The binder, a nanobody, covers a patch of beta strands and neighboring loops on its target, a DUF4249 family protein. Its CDR3 loop runs along one strand, pairing backbone to backbone, with CDR1 and CDR2 alongside.

Target sequence: MKLKKYFILVFISLLGGCADRSFWVDDVSEKQTFIVKKSSPIPMIDPLVKVYVKGYLDGKALVYIPNGPGIIDDFYTIKLNKGYIKKGLSRAFTYQQFSIVYQPITAKSGHLEIDVDAP

Starting binder sequence: QVQLVESGGGVVQTGDSLMLSCTVSGHTSSILASGWFRQTPRKQREFVAAILTIGGLTIYGNSVKGRFTVSRDNAKNMVYLRMNSLKPEDTAVYFCAVIVQFNVRVNRAESYNYWGQGTQVTVSS

Modelled complex:
Amino acid sequence: MKLKKYFILVFISLLGGCADRSFWVDDVSEKQTFIVKKSSPIPMIDPLVKVYVKGYLDGKALVYIPNGPGIIDDFYTIKLNKGYIKKGLSRAFTYQQFSIVYQPITAKSGHLEIDVDAP
Amino acid sequence: QVQLVESGGGVVQTGDSLMLSCTVSGHTSSILASGWFRQTPRKQREFVAAILTIGGLTIYGNSVKGRFTVSRDNAKNMVYLRMNSLKPEDTAVYFCAVIVQFNVRVNRAESYNYWGQGTQVTVSS
């Protein structure tokens, strides 16, 4: 039925409009980069970007928001240690488009989920 | 729509350098990242390198880090892959590709919306 198919597509579009804000780090031994857009097109209404990381690592890694070429700014960085992980940050960040980087240091195995709230 | 054409492939010797080019045309203002992948007959496409349009962040696959350099010329709408210290293991068809969607992982082929036809690189012993 065409109406049923249209309803499903509209529902999927509305979910896609809220954006998939969960990213799986499927290989924690590799640097991975995620391209993200803020939900609101109006800058300065809610400048806070919140990043939450959960999972497990067998070594150290970083999760950060780049704020310039080649520089990892501690203010925008979550340091991850070996073991079970449940960490986050909440920082003012006004760019409408940005990236989130997972950078392994000594981590070779594990799994991570990165959840982003960027209104 | 975005169109991509690779060039610069060929046959070289172990230890040589080679530069691949990708001419990008069409709706280029929508491009968020430009990347290179490679494929051999028995493997899935392997991520090689990418460069983000905003900020110029570069990302490299583990097998090529330190040997390959990705760059972009915004005025010419060109993406480049400079390949140094080439090894027989680098023999593959190389594809350029671009991302025009948000909330995706740059290091994975399924995130890329438009692809070139590929160019062969063969590294002899």
């Amino acid at each position: 039925m065409k109406l049923k198919k249209y309803f499903i597509l509209v529902f999927i579009s509305l979910l896609g409009g809220c954006a998939d804000r969960s990213f799986w780090v499927d290989d924690v031994s590799e640097k991975q980069t995620f391209i993200v857009k803020k939900s609101s097109p109006i800058p300065m209404i809610d400048p806070l970007v919140k990043v939450y990381v959960k999972g497990y690592l067998d070594g150290k890694a970083l999760v950060y928001i780049p704020n310039g070429p080649g520089i990892i700014d501690d203010f925008y960085t979550i340091k991850l240690n070996k073991g079970y992980i449940k960490k986050g940050l909440s920082r003012a960040f006004t760019y409408q488009q940005f990236s989130i980087v997972y950078q392994p240091i000594t981590a070779k195995s594990g799994h991570l989920e990165i959840d982003v709230d960027a209104p | 729509q975005v169109q991509l054409v690779e060039s610069g492939g060929g046959v070289v010797q172990t230890g040589d350098s080679l530069m691949l080019s990708c001419t990008v045309s069409g709706h280029t203002s929508s491009i968020l990242a430009s990347g290179w992948f490679r494929q051999t007959p028995r493997k899935q496409r392997e991520f090689v390198a990418a460069i983000l349009t905003i900020g110029g962040l570069t990302i490299y696959g583990n097998s090529v880090k330190g040997r390959f350099t990705v760059s972009r010329d915004n005025a010419k709408n060109m993406v480049y892959l400079r390949m140094n210290s080439l090894k027989p293991e680098d023999t593959a068809v190389y594809f350029c590709a671009v991302i025009v969607q948000f909330n995706v992982r740059v290091n994975r082929a399924e995130s890329y919306n438009y692809w070139g036809q590929g160019t062969q690189v063969t590294v002899s012993s």

All structures and outcomes here are a model's predictions, plausible but never measured. Numbering is sequential along each chain, not by an antibody scheme, and residues belong to the binder unless labeled as the target's. Each mutant is made from, and compared with, the reference: the best design so far, initially the starting binder.

## Mutant 1: G55L

With G55L introduced, the predicted affinity for the target rises. Glycine at this CDR2 position makes no lasting contact, whereas leucine rests against the target's P66, N67 and G68, probably burying loop surface that glycine leaves open. This mutant becomes the reference.

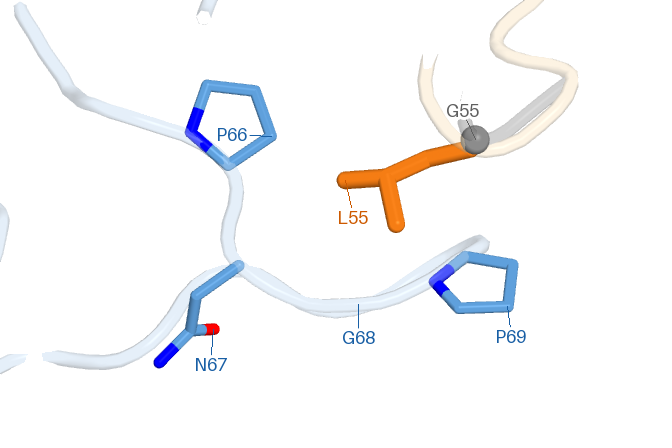
G55L beside target P66, N67, G68 and P69, with the old side chain gray, the new one orange and target residues blue. Only one of the repeated predictions is pictured each time, with dashes for its possible hydrogen bonds; the text follows the consensus of the predictions, so the two can differ.

## Mutant 2: L57D+I59L+N103Y

The modelled affinity of L57D+I59L+N103Y is higher than the reference's. In CDR3, Y103 keeps asparagine's contact with target R21 and backbone bond to target I35, adds target F23, V36 and K37, and hydrogen-bonds to that lysine's backbone. In CDR2, D57 only grazes the loop that leucine touched, and L59 shifts from target T33 to K31. The broad ring is a plausible contributor, though nothing is isolated here. All three substitutions carry forward.

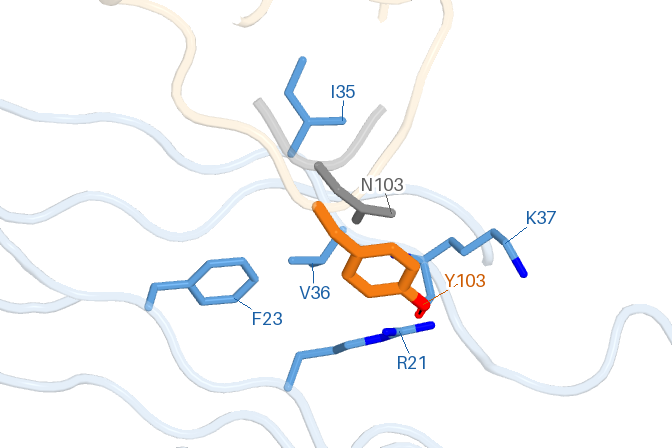
N103Y with target R21, F23, I35, V36 and K37.

## Mutant 3: I54Q+F102Q+Y103I

With I54Q+F102Q+Y103I, computed binding comes out far weaker than for the reference. Q54 in CDR2 gains a hydrogen bond to the backbone of target Q97. In CDR3, however, Q102 gives up phenylalanine's contacts with target I35, V36 and Q97, and I103 loses target K37. Removing neighboring aromatic rings may cost more than the new bond repays.

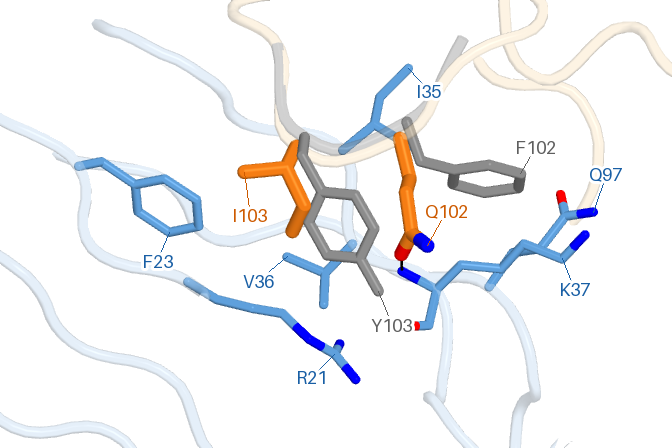
Y103I and F102Q with target R21, F23, I35, V36, K37 and Q97.

## Mutant 4: L32Y+L55G+E110G

With L32Y+L55G+E110G introduced, predicted affinity falls. Y32 in CDR1 keeps target I35 and adds target Q97, while position 110 in CDR3 has no stable contact either way. G55 merely brushes the target loop, and since it reverses mutant 1, it is the likeliest cause.

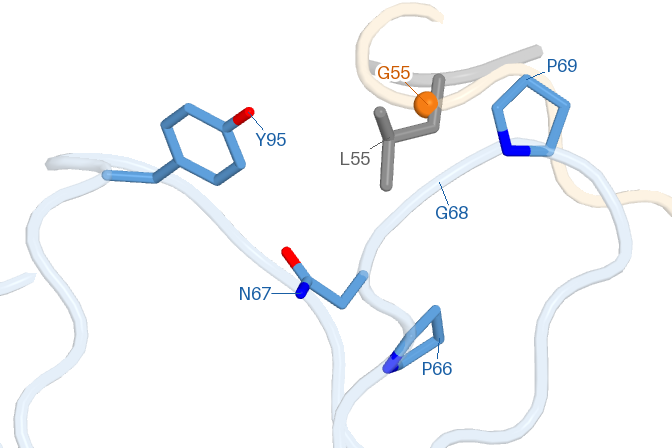
L55G with target P66 to P69 and Y95.

## Mutant 5: L55V+D57Y+F102D

The L55V+D57Y+F102D mutant's expected affinity is far lower than the reference's. V55 trades target P66 and N67 for Y95 and F98, and Y57 hydrogen-bonds to target K31 and Y64. D102 forms a salt bridge with target R21 but leaves target I35, V36 and Q97. New polar bonds apparently cannot replace the lost packing, though the blame cannot be apportioned.

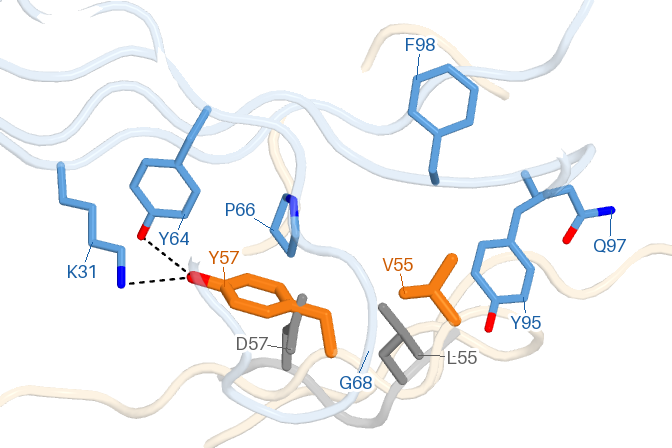
D57Y and L55V with target K31, Y64, P66, G68, Y95 and F98.

## Mutant 6: L55A

With L55A, modelled binding comes out weaker than for the reference. Alanine only skims target G68 and P69. Like glycine, it seems too short to cover the loop as leucine does.

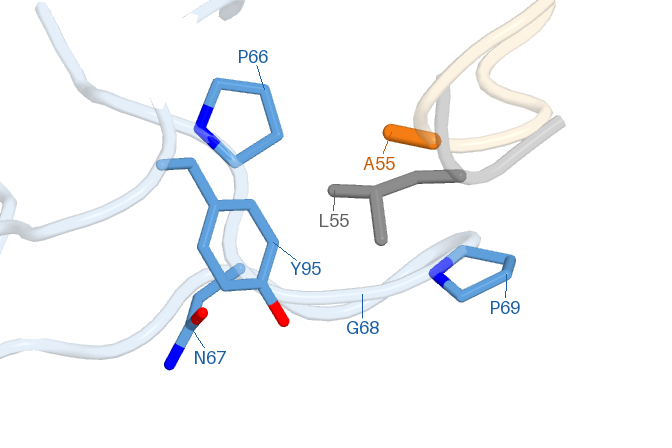
L55A with target P66 to P69 and Y95.

## Mutant 7: I99M+R105L+R108L

With I99M+R105L+R108L in CDR3, predicted affinity falls steeply. In the reference, I99 touches target I35, R105 forms a salt bridge with target D26, and R108 pairs with target D26 and E30. Leucines cannot make such bridges, but the model cannot place this mutant reliably, so its contacts offer no explanation.

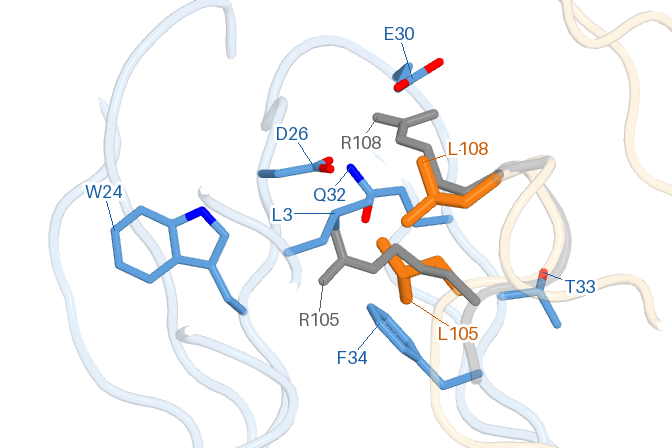
R105L and R108L, laid onto the reference's pose, with target W24, D26, E30 and F34.

## Mutant 8: L55G+L59I+R105Q

The computed affinity of L55G+L59I+R105Q is lower than the reference's. G55 again lets go of the target loop, while I59 touches target K31 and T33. Q105 hydrogen-bonds to target Q32 but loses arginine's links to target D26 and the W24 backbone. The losses at 55 and 105 could both contribute.

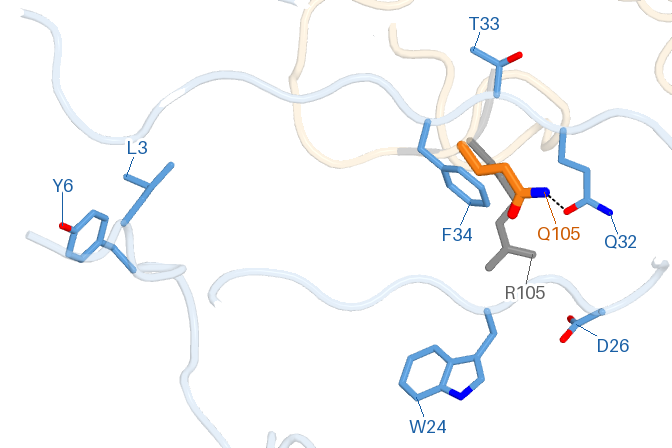
R105Q with target W24, D26, Q32 and F34.

## Mutant 9: L32Y+L55I+L59F

With L32Y+L55I+L59F, binding is predicted to be far weaker than for the reference. The replaced leucines meet the target at I35, the P66 loop and K31, respectively. No trustworthy bound arrangement emerges, so whether the bulkier rings or isoleucine's branching is responsible remains open.

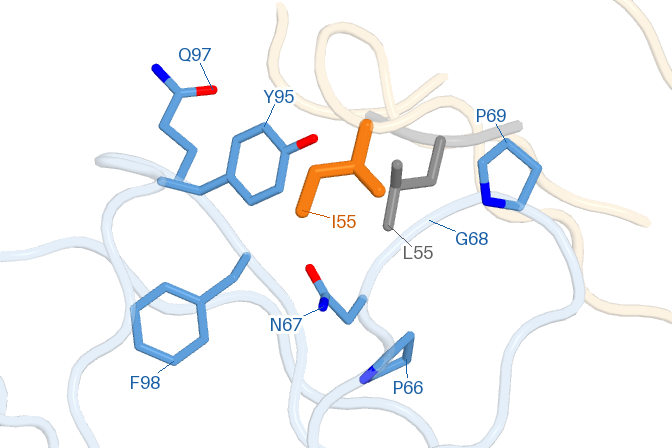
L55I with target P66 to P69, Y95, Q97 and F98.

## Mutant 10: Y103T

With Y103T introduced, modelled affinity falls. Threonine retains target F23 and the backbone bond to target I35, but no longer reaches target R21, V36 or K37. This single substitution suggests that tyrosine contributes beyond strand pairing.

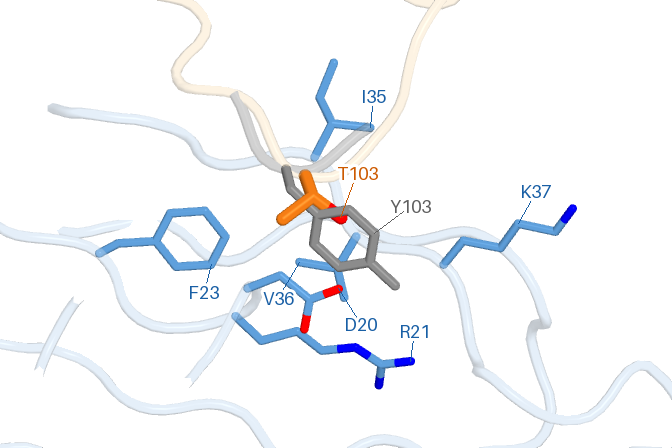
Y103T with target R21, F23, I35, V36 and K37.

## Mutant 11: R108D

The R108D mutant's predicted affinity is higher than the reference's. Arginine's salt bridges to target D26 and E30 vanish, and aspartate makes no persistent contact. Elsewhere, R105 gains a hydrogen bond to target Q32, and framework N62 meets target E30. These adjustments may help, but the contacts do not fully explain the gain. A salt bridge in a model is not necessarily worth keeping. This mutant becomes the reference.

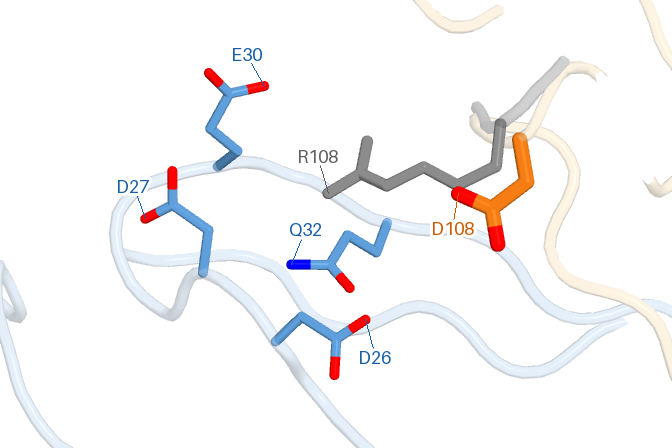
R108D with target D26, D27, E30 and Q32.

## Mutant 12: L52N

With L52N, computed binding comes out weaker than for the reference. This CDR2 position exchanges packing against target T33 for a hydrogen bond to target S99. An amide must shed water to form such a bond, which may make the exchange a poor one.

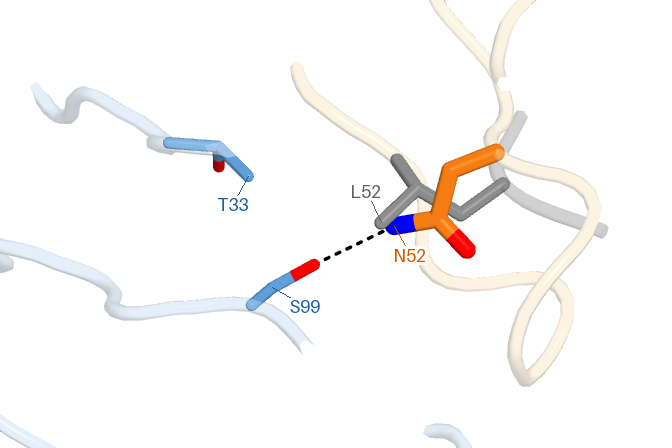
L52N with target T33 and S99.

## Mutant 13: L32I+L55M+Y103I

With L32I+L55M+Y103I introduced, expected affinity drops sharply. I32 keeps target I35 and adds target Q97, while M55 gains target Y95 but leaves target P66 and G68. I103 has no steady hold at all, even through its backbone, a suggestive loss that this combination cannot isolate.

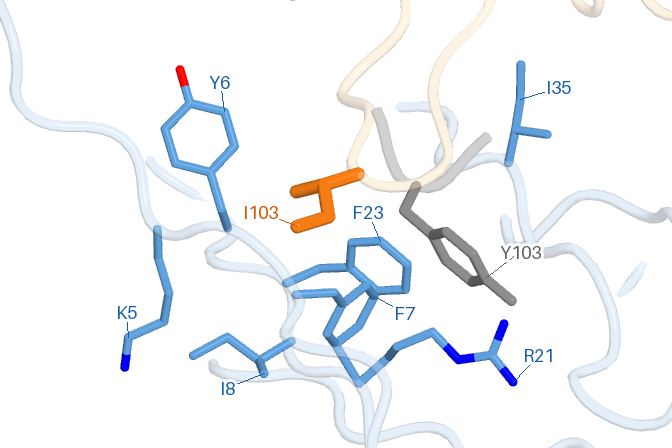
Y103I with target K5 to I8, R21, F23 and I35.

## Mutant 14: A33Q

The modelled affinity of A33Q is far lower than the reference's. Alanine in CDR1 scarcely reaches target I35. Glutamine lies against it, while L55 loses target G68. The larger polar side chain may crowd the interface, though these small contact changes hardly explain so large a drop.

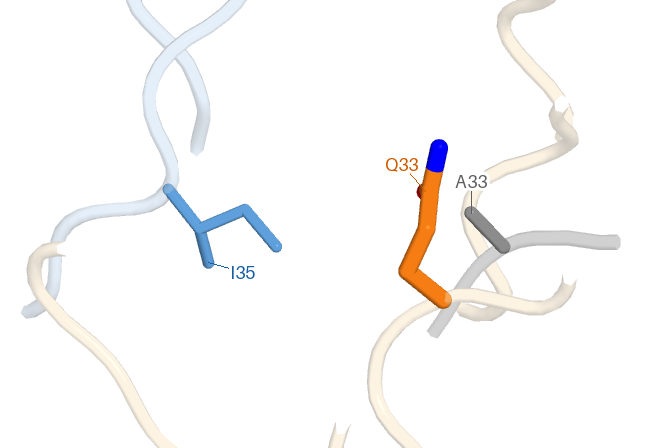
A33Q with target I35.

## Mutant 15: Y103I

With Y103I alone, predicted binding comes out far weaker than for the reference. Isoleucine keeps target R21, F23 and V36 and the bond to target I35, but loses both packing and hydrogen bonding at target K37. Threonine also misses that lysine, so tyrosine's reach probably matters. The contacts do not show why isoleucine's penalty is larger.

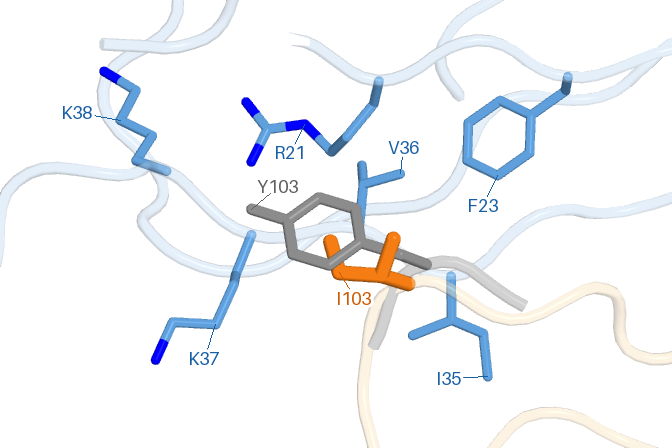
Y103I with target R21, F23 and I35 to K38.

## Mutant 16: R105A

With R105A introduced, computed affinity falls. Alanine still touches target F34, but forfeits the salt bridge to target D26 and the hydrogen bonds to target Q32 and the W24 backbone. Nonpolar contact alone seems unable to replace that network.

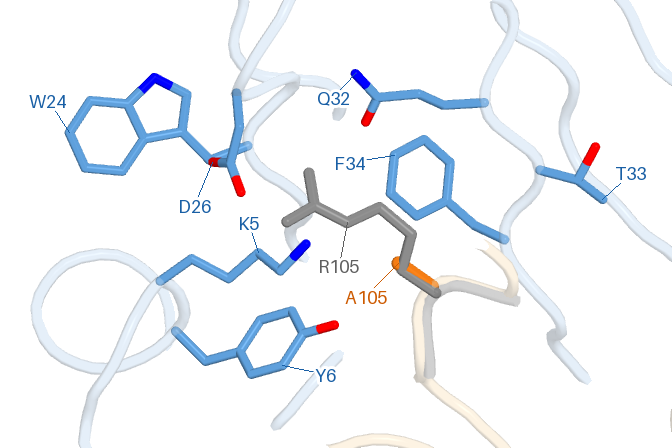
R105A with target W24, D26, Q32 and F34.

## Mutant 17: R105Q

The R105Q mutant's predicted affinity is lower than the reference's. Glutamine preserves contact with target F34 and the bond to target Q32, yet, like alanine, misses target D26 and W24. Arginine's length and charge therefore appear to matter.

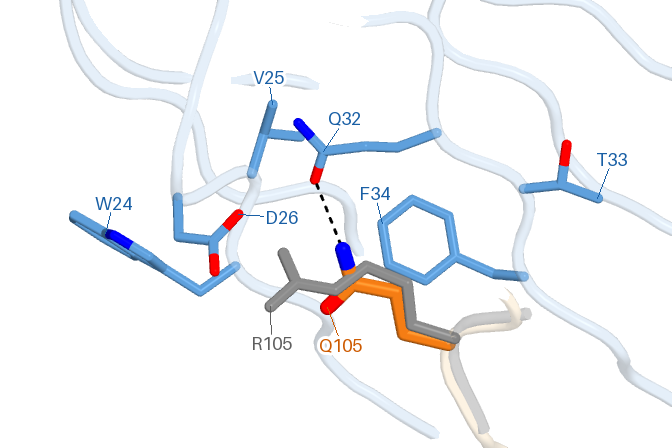
R105Q with target W24, D26, Q32 and F34.

## The resulting design

The best design overall is mutant 11, which carries G55L+L57D+I59L+N103Y+R108D. It is predicted to bind far better than the starting binder, with a confidently modelled interface.

Final binder sequence: QVQLVESGGGVVQTGDSLMLSCTVSGHTSSILASGWFRQTPRKQREFVAAILTILGDTLYGNSVKGRFTVSRDNAKNMVYLRMNSLKPEDTAVYFCAVIVQFYVRVNDAESYNYWGQGTQVTVSS

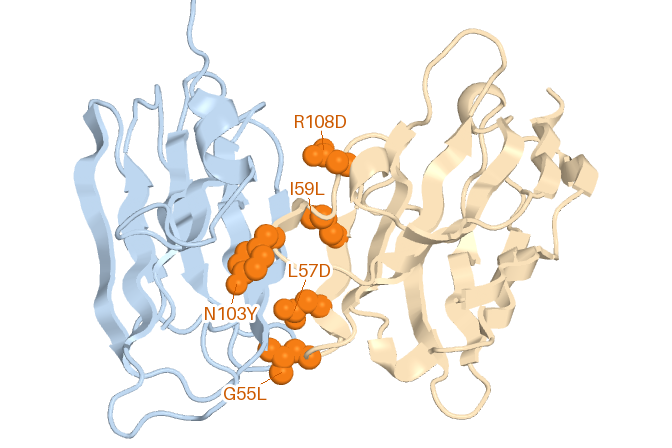
The whole final complex, with the target pale blue, the binder pale orange and side chains that differ from the start as orange spheres.

## What this target wants

The predictions favor a CDR3 whose residues 103 to 107 hydrogen-bond along the backbone of target K31, T33 and I35, with nonpolar L32, I99, F102 and V106 gathered around target I35. Single substitutions support tyrosine at 103 to span target R21, F23, V36 and K37, arginine at 105 to engage target D26 and W24, leucine at 55 to cover the target's P66 loop, and leucine at 52 against target T33. An aromatic ring at 102 also looks useful, although that evidence, as for D57 and L59, comes only from combinations. At 108, aspartate is preferred to arginine despite having no steady contact.

The predictions disfavor glycine or alanine at 55, threonine or isoleucine at 103, uncharged replacements at 105, asparagine at 52, and enlarging A33 to glutamine.